# A nanobody loop against the strands of a DUF971 protein

An exposed protein strand poses a double chemical problem. Its backbone needs hydrogen-bond partners to replace water, while the side chains around it mix oily and charged groups. That was the problem here, on a DUF971 domain-containing protein from a Chloroflexota bacterium. Every structure and binding outcome that follows was computed, and none was measured.

The target sequence: MMEITWEDGTRSTYSGEQLRWACPCAECRGEAGMAGRLSRVKSLSDAELKIRDVTLVGQYALQIAFESGHATGIYTFSLLRHLMT

The starting nanobody: QVQLQESGGGLVQAGGSLRLSCAASGSIFSNNALGWYRQAPGKEREFVAGINVTGFTIYADSVKGRFTISRDNAKNTVYLQMNSLKPEDTAVYYCAVGPATGSGKIFVFLSNGEYWGQGTQVTVSS

Here is the predicted structure of the unmutated complex.
């Protein structure tokens, strides 16, 4: 689980599964009319769903690394609020 | 591998002071935000204070003006100076590492057990 305490004091909680399936990177989501990798699979391993690390990107996003080594997803704070509002 | 060790808890009379210490190992200290949470019996764990890698500090409203968080980068240690303690401050205090630094007043935190200390009891008698 990842927890965020926002500026207004509210808390948001995210499972690794929720974040992995919502990964915004081009490989996972696809781009330019190409289907992403996640649209082609029905399930992911535990390692692909377990958060290993989270790193701040600029002032607007988090990079989330999973135990599988997948770390190309950059989750904006706007996206993260949308996922849990 | 993250290891967090809290110390400095104990029994203190209301109005008294305590300083909690949290020693962190490895490079996790230098690359992450560190903070304090507390949990009273029968209550959910609550945020107390945090300090990011740039030194920016955040406090829960209930402790502002009474508690001060600081860091000693040479010792990989975070401190929580608690002054003017009240009985409602009685709780187990946990040190936590946030694997990301929040910008401004945002504090990001993973809940898996490897990012938490084992806790130190603070008891404030009236």
């Amino acid at each position: 689980m990842m927890e965020i305490t926002w500026e207004d004091g509210t808390r948001s909680t995210y499972s690794g599964e929720q974040l992995r399936w919502a990964c915004p990177c081009a490989e996972c989501r696809g781009e330019a009319g190409m289907a992403g990798r996640l649209s082609r699979v029905k399930s992911l391993s535990d390692a692909e769903l377990k958060i290993r690390d989270v790193t701040l990107v600029g002032q607007y996003a988090l990079q989330i690394a999973f135990e599988s080594g997948h770390a190309t997803g950059i989750y904006t704070f706007s996206l993260l609020r949308h996922l849990m509002t | 591998q993250v290891q967090l060790q809290e110390s400095g808890g104990g029994l203190v009379q209301a109005g008294g002071s305590l300083r909690l210490s949290c020693a962190a190992s490895g490079s996790i200290f230098s690359n992450n935000a560190l903070g304090w949470y507390r949990q009273a019996p029968g209550k959910e764990r609550e945020f107390v204070a945090g300090i990011n890698v740039t030194g920016f500090t955040i406090y829960a409203d209930s402790v502002k003006g009474r508690f001060t968080i600081s860091r000693d980068n040479a010792k990989n240690t975070v401190y929580l100076q608690m002054n003017s303690l009240k009985p409602e401050d009685t709780a187990v205090y946990y040190c936590a590492v946030g694997p990301a630094t929040g910008s401004g007043k945002i504090f990001v935190f993973l809940s898996n057990g490897e990012y938490w200390g084992q806790g130190t009891q603070v008891t404030v008698s009236s």

Numbering runs sequentially along each chain, without an antibody scheme. Every change was made to the binder, starting from the best design so far, the incumbent.

## The CDR3 strand

Trial 1 made p.Leu110Gly in CDR3, where leucine had rested against target Met2, Ile51 and Val54. Carrying this change, the binder was predicted to be weaker than the incumbent. No reliable pose emerged, probably because glycine left that hydrophobic patch uncovered and loosened the loop.

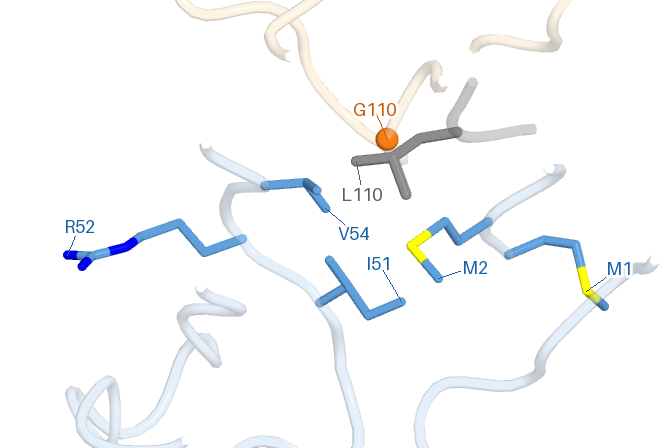
The p.Leu110Gly site near target Met2, Ile51 and Val54, with the old side chain gray, the new one orange and target residues blue. Dashes in these pictures mark polar contacts in a single prediction; the text goes by what most predictions agree on, which may be fewer bonds.

Trial 2 combined p.Lys105Arg and p.Ser111Pro. The lysine had touched target Glu7, and the serine had hydrogen-bonded to the backbone of target Met1. These changes weakened predicted binding, and the complex could not be placed confidently. Proline lacks the amide hydrogen used in strand pairing, which made it a suspect, although neither change was isolated.

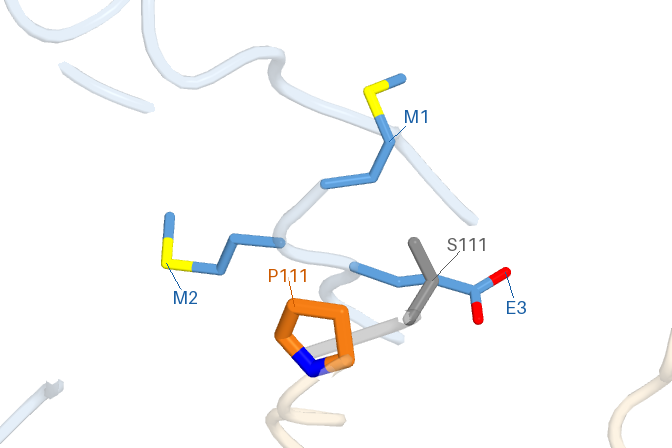
The p.Ser111Pro change beside target Met1, Met2 and Glu3.

Trial 3 made p.Phe107Leu, at a residue paired through its backbone with target Thr5. Upon this change, the modelled complex formed about as readily. The pairing survived, and binder Lys105 added a backbone bond to target Glu7. The aromatic ring seemed dispensable, but the incumbent stayed.

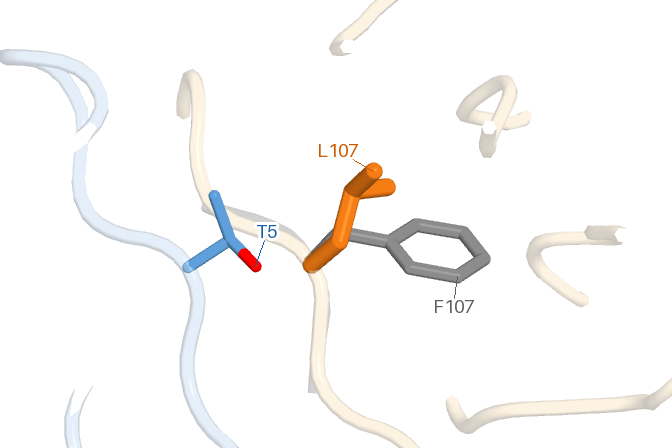
The p.Phe107Leu change beside target Thr5.

Trial 4 joined p.Val108Ile with p.Ser111Leu. The valine had nestled among target Met2, Ile4 and Leu62, and the serine had bonded to target Met1. The pair was worth a look, because it greatly improved predicted binding, and it became the incumbent. Ile108 also reached target Phe77, while Leu111 kept the backbone pairing and lay across target Met1 and Glu3. Binder Ser103 and Asn112 gained hydrogen bonds to target Glu7 and Met1, respectively. Extra buried surface plausibly helped, though this trial could not divide the credit.

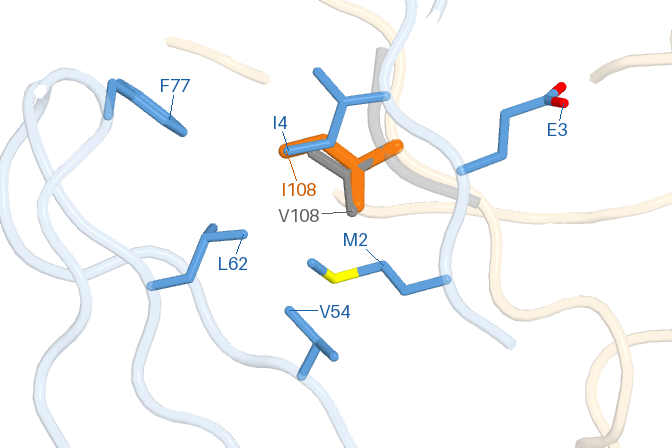
The p.Val108Ile change among target Met2, Ile4, Leu62 and Phe77.

Trial 5 paired p.Gly102Asn with p.Ile108Val. The glycine had grazed target Leu56 and Gln59, and the isoleucine had met target Met2, Ile4, Leu62 and Phe77. In the prediction, the pair appeared largely inconsequential for binding, and it was not kept. Asn102 leaned on Gln59 and Val108 lost Phe77, so the effects were either small or offsetting.

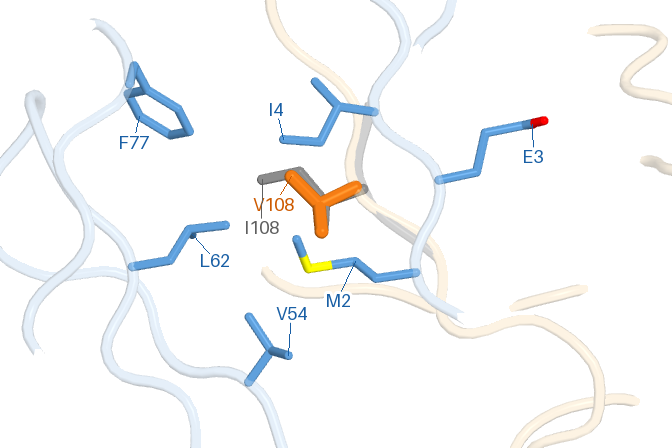
The p.Ile108Val change among target Met2, Ile4, Leu62 and Phe77.

Trial 6 made p.Phe107Ala and p.Leu111Pro, at residues paired with target Thr5 and Met1. Edited this way, the binder was expected to bind far less strongly. It had no dependable pose. Proline may again have disrupted the strand, while alanine removed bulk that might have supported the loop.

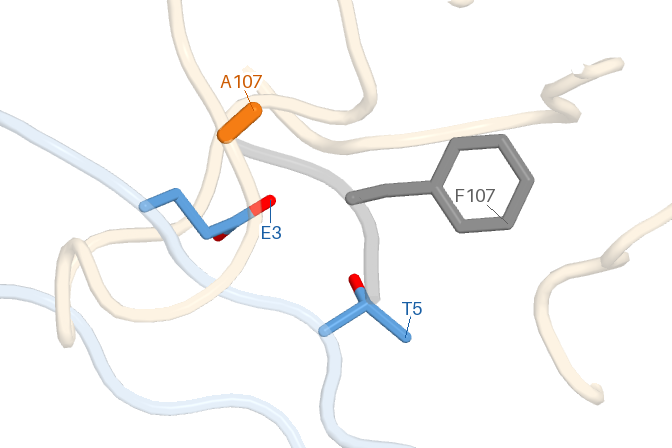
The p.Phe107Ala variant laid onto the earlier design's pose, near target Glu3 and Thr5.

Trial 7 made p.Ile108Val alone, within the cluster of target Met2, Ile4, Leu62 and Phe77. Carrying it, the binder was predicted to be little different from the incumbent, which stayed. Valine held all those neighbours except Phe77. Isoleucine's extra carbon therefore seemed minor, pointing to Leu111 as the main source of the gain in trial 4.

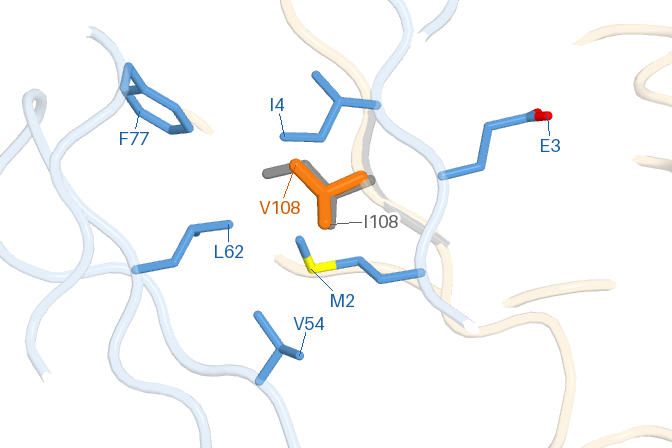
The p.Ile108Val change with target Ile4, Leu62 and Phe77.

Trial 8 introduced p.Lys105Glu and p.Phe107Arg, where the old residues had met target Glu7 and Thr5. These changes sharply weakened predicted binding, leaving no trustworthy pose. Glutamate may have repelled Glu7, and arginine may have suited a hydrophobic position poorly, but their effects could not be separated.

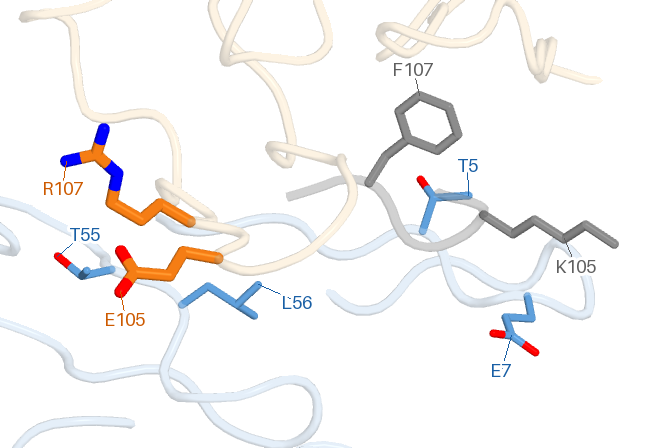
The p.Lys105Glu and p.Phe107Arg variant laid onto the earlier design's pose, near target Thr5, Glu7, Thr55 and Leu56.

## The base of CDR3 and the neighbouring strand

Trial 9 made p.Pro99Val, replacing a CDR3 proline that had no consistent contact with the target. Upon this change, the modelled complex formed more readily, giving a new incumbent. Valine only brushed target Val54 and Leu62. Elsewhere, binder Thr101 reached target Phe77, and the backbones of binder Gly102 and Lys105 bonded to target Gln59 and Glu7, although binder Ser103 lost its bond. Removing proline's constraint may have let the loop settle better.

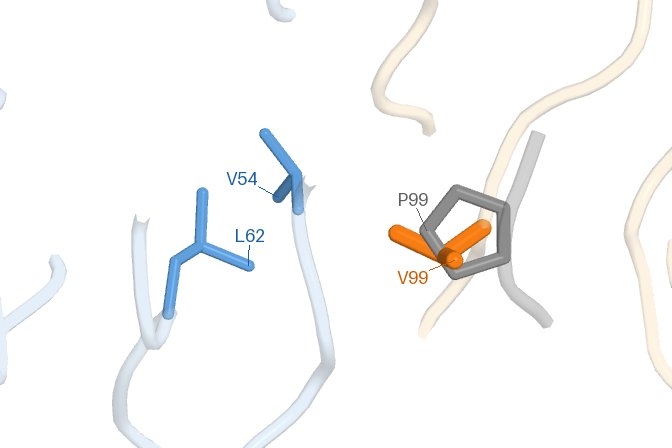
The p.Pro99Val change near target Val54 and Leu62.

Trial 10 combined p.Phe109Ile and p.Tyr115Arg, whose old residues had bonded to the backbones of target Glu3 and Arg52. The combination was notable for impairing predicted binding. Both bonds persisted, and salt bridges formed from Arg115 to target Asp53 and from binder Glu44 to target Arg11. However, framework Tyr37 lost its hold on target Glu3. Exposed salt bridges often pay little, and these apparently could not compensate.

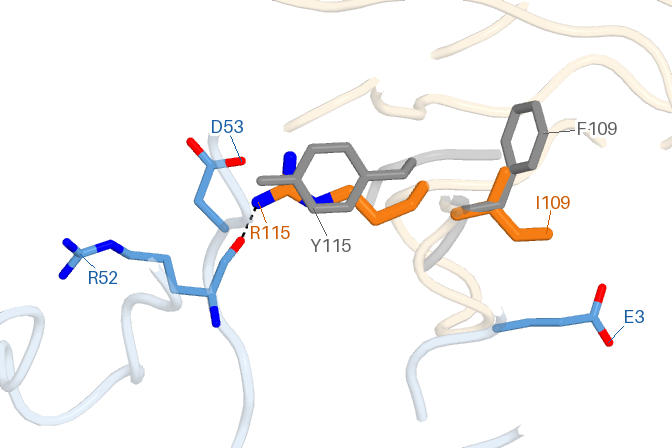
The p.Phe109Ile and p.Tyr115Arg changes near target Glu3, Arg52 and Asp53.

Trial 11 made p.Phe107Leu and p.Phe109Tyr, at residues paired with target Thr5 and Glu3. Together they appeared highly detrimental to predicted binding, and no convincing pose was found. Leu107 had been tolerated in an earlier design, so suspicion fell on tyrosine's added hydroxyl or on the combination.

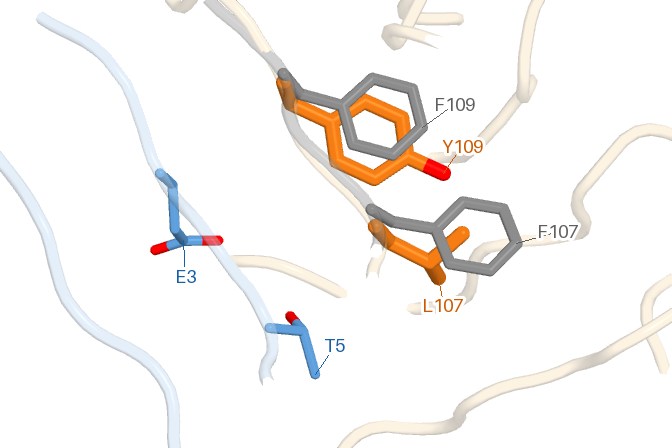
The p.Phe107Leu and p.Phe109Tyr changes beside target Glu3 and Thr5.

Trial 12 made p.Val99Phe, where valine had lightly touched target Val54 and Leu62. With this change, the binder was expected to bind less strongly. The ring pressed on Val54, but binder Gly102 and Lys105 lost their backbone bonds, and binder Ile106 lost target Phe77. Its bulk probably displaced the loop.

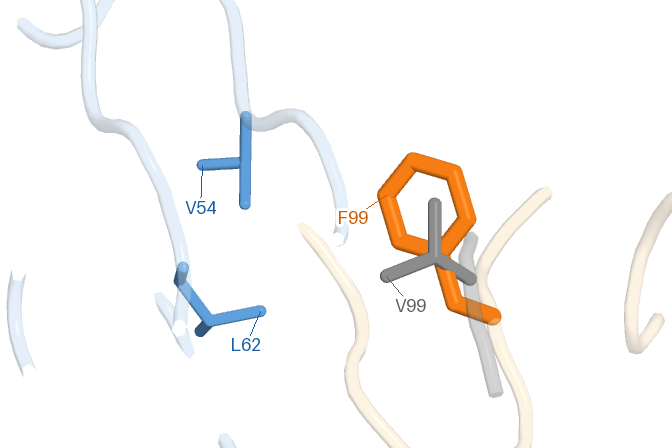
The p.Val99Phe change near target Val54 and Leu62.

## The CDR3 strand and its flanks

Trial 13 joined p.Phe107Tyr with p.Leu111Ile. The phenylalanine had paired with target Thr5, and the leucine had paired with target Met1 while covering Met1 and Glu3. Carrying both changes, the binder was predicted to be much like the incumbent, which was retained. Those contacts all survived, presumably because size and character changed little.

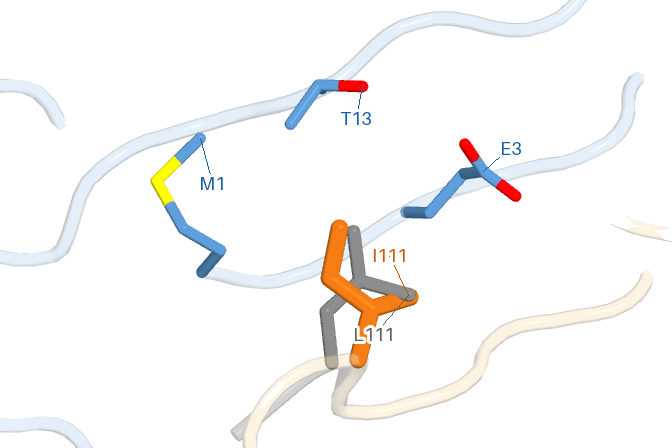
The p.Leu111Ile change near target Met1, Glu3 and Thr13.

Trial 14 revisited p.Ile108Val, with binder Val99 now present and isoleucine still against target Met2, Ile4, Leu62 and Phe77. The change left predicted binding essentially as it was, and was not adopted. Again only Phe77 dropped away, suggesting that this contact mattered little.

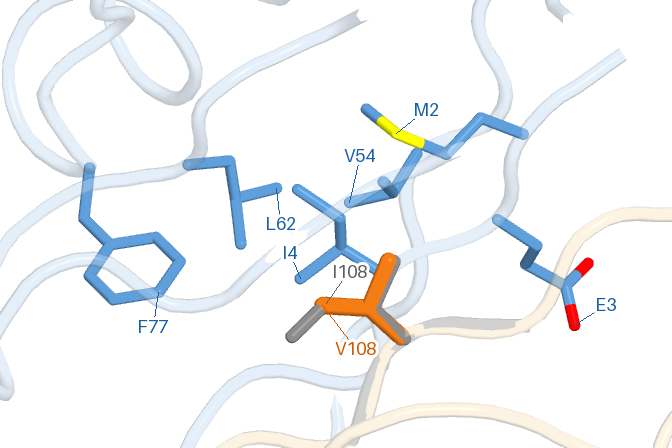
The p.Ile108Val change beside target Met2, Leu62 and Phe77.

Trial 15 combined p.Gly104Leu and p.Asn112Asp. The glycine had made no lasting target contact, and the asparagine by then only skimmed target Met1. Upon these changes, the modelled complex formed more readily, and both were carried forward. Leu104 covered target Leu56, Gln59 and Phe77, while Asp112 hydrogen-bonded to the backbone of Met1. Binder Ile58 and Val99 settled against target Glu7 and Val54; binder Thr101 and Ile108 released Phe77, and Gly102 released Gln59. Both new packing and new bonding could have contributed.

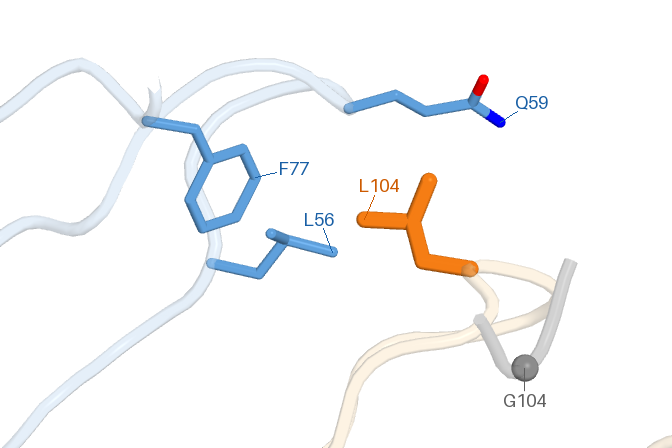
The p.Gly104Leu change against target Leu56, Gln59 and Phe77.

Trial 16 made p.Phe107Asn and p.Leu111Arg, replacing the hydrophobic residues paired with target Thr5 and Met1. The pair deserved attention for severely impairing predicted binding. Both backbone pairings remained, and Arg111 even formed a salt bridge with target Glu3, while binder Ile58 left target Glu7. These contacts hardly explained so large a loss; giving up hydrophobic side chains may have been the cost.

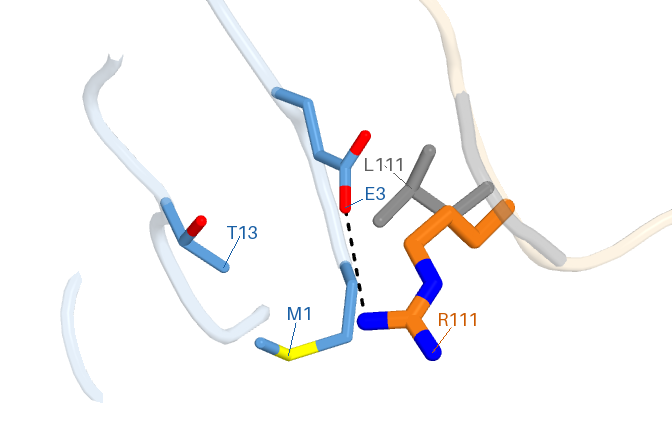
The p.Leu111Arg change near target Met1, Glu3 and Thr13.

Trial 17 returned to p.Ile108Val, where isoleucine now touched target Met2, Ile4 and Leu62. The change appeared inconsequential for predicted binding, so isoleucine stayed. Valine kept the same neighbours, and either branched side chain seemed sufficient.

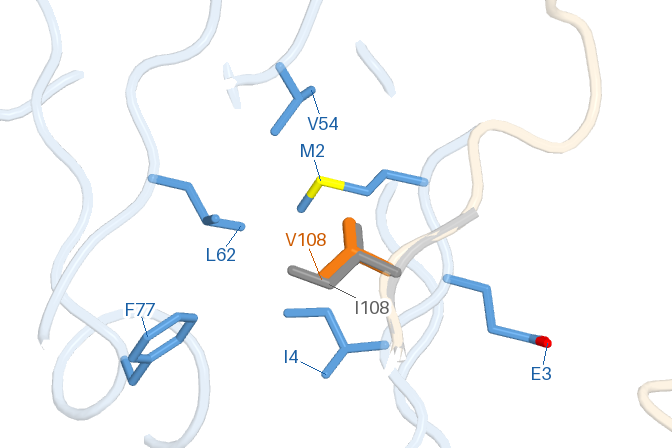
The p.Ile108Val change among target Met2, Ile4 and Leu62.

Trial 18 made p.Leu104Asp, at the leucine lying on target Leu56, Gln59 and Phe77. So edited, the binder was expected to bind far less strongly. Aspartate made no stable target contact. Around target Glu7, binder Ser103 and Ile106 gained contacts, while Ile58 lost its packing and Lys105 its backbone bond. A carboxylate probably favored water over this largely oily patch.

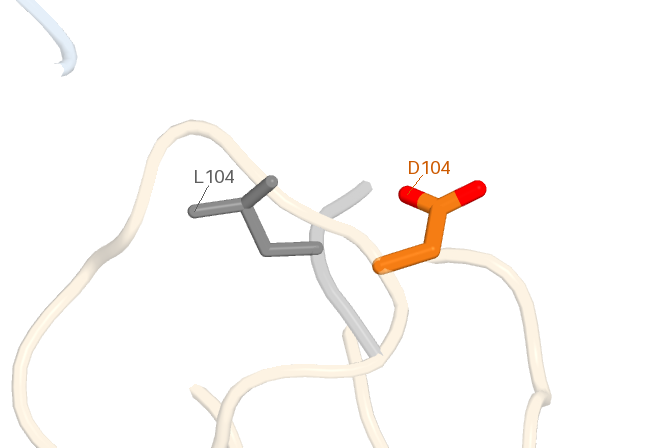
The p.Leu104Asp site, with the old binder laid onto the new pose and no target residue close enough to be drawn.

## The whole interface

The best design came from trial 15 and carried p.Pro99Val, p.Gly104Leu, p.Val108Ile, p.Ser111Leu and p.Asn112Asp. Its predicted binding was far better than that of the start, although its interface was modelled with only moderate confidence.

Its sequence: QVQLQESGGGLVQAGGSLRLSCAASGSIFSNNALGWYRQAPGKEREFVAGINVTGFTIYADSVKGRFTISRDNAKNTVYLQMNSLKPEDTAVYYCAVGVATGSLKIFIFLLDGEYWGQGTQVTVSS

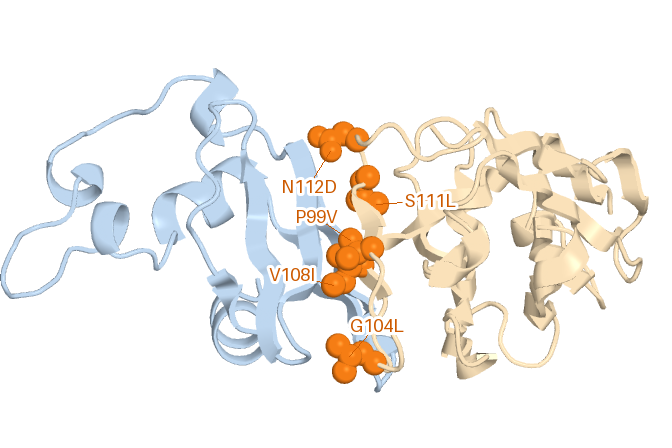
The final complex, with the target pale blue, the binder pale orange and the side chains that differ from the start as orange spheres.

The predictions favored a CDR3 strand whose residues 105, 107, 109 and 111 paired backbone to backbone with target Glu7, Thr5, Glu3 and Met1. Between them, hydrophobic side chains met the target: Ile106 on Trp6 and Phe77, isoleucine or valine at 108 on Met2, Ile4 and Leu62, and Leu110 on Met2, Ile51 and Val54. Outside CDR3, binder Tyr37, Phe47 and Ile58 supported this arrangement through target Glu3, Thr5, Glu7 and Arg11.

They also favored leucine at binder position 104, leucine or isoleucine at 111, and a modest valine at 99. Position 107 tolerated phenylalanine, leucine or tyrosine, while 109 was safest as phenylalanine and 105 as lysine. Asp112 accompanied a gain but was never tested alone.

The predictions argued against glycine at 110, aspartate at 104 and a bulky ring at 99. Less certainly, because the changes came in pairs, they argued against proline at 111, small or strongly polar residues at 107, and trading hydrophobic or aromatic side chains for surface salt bridges.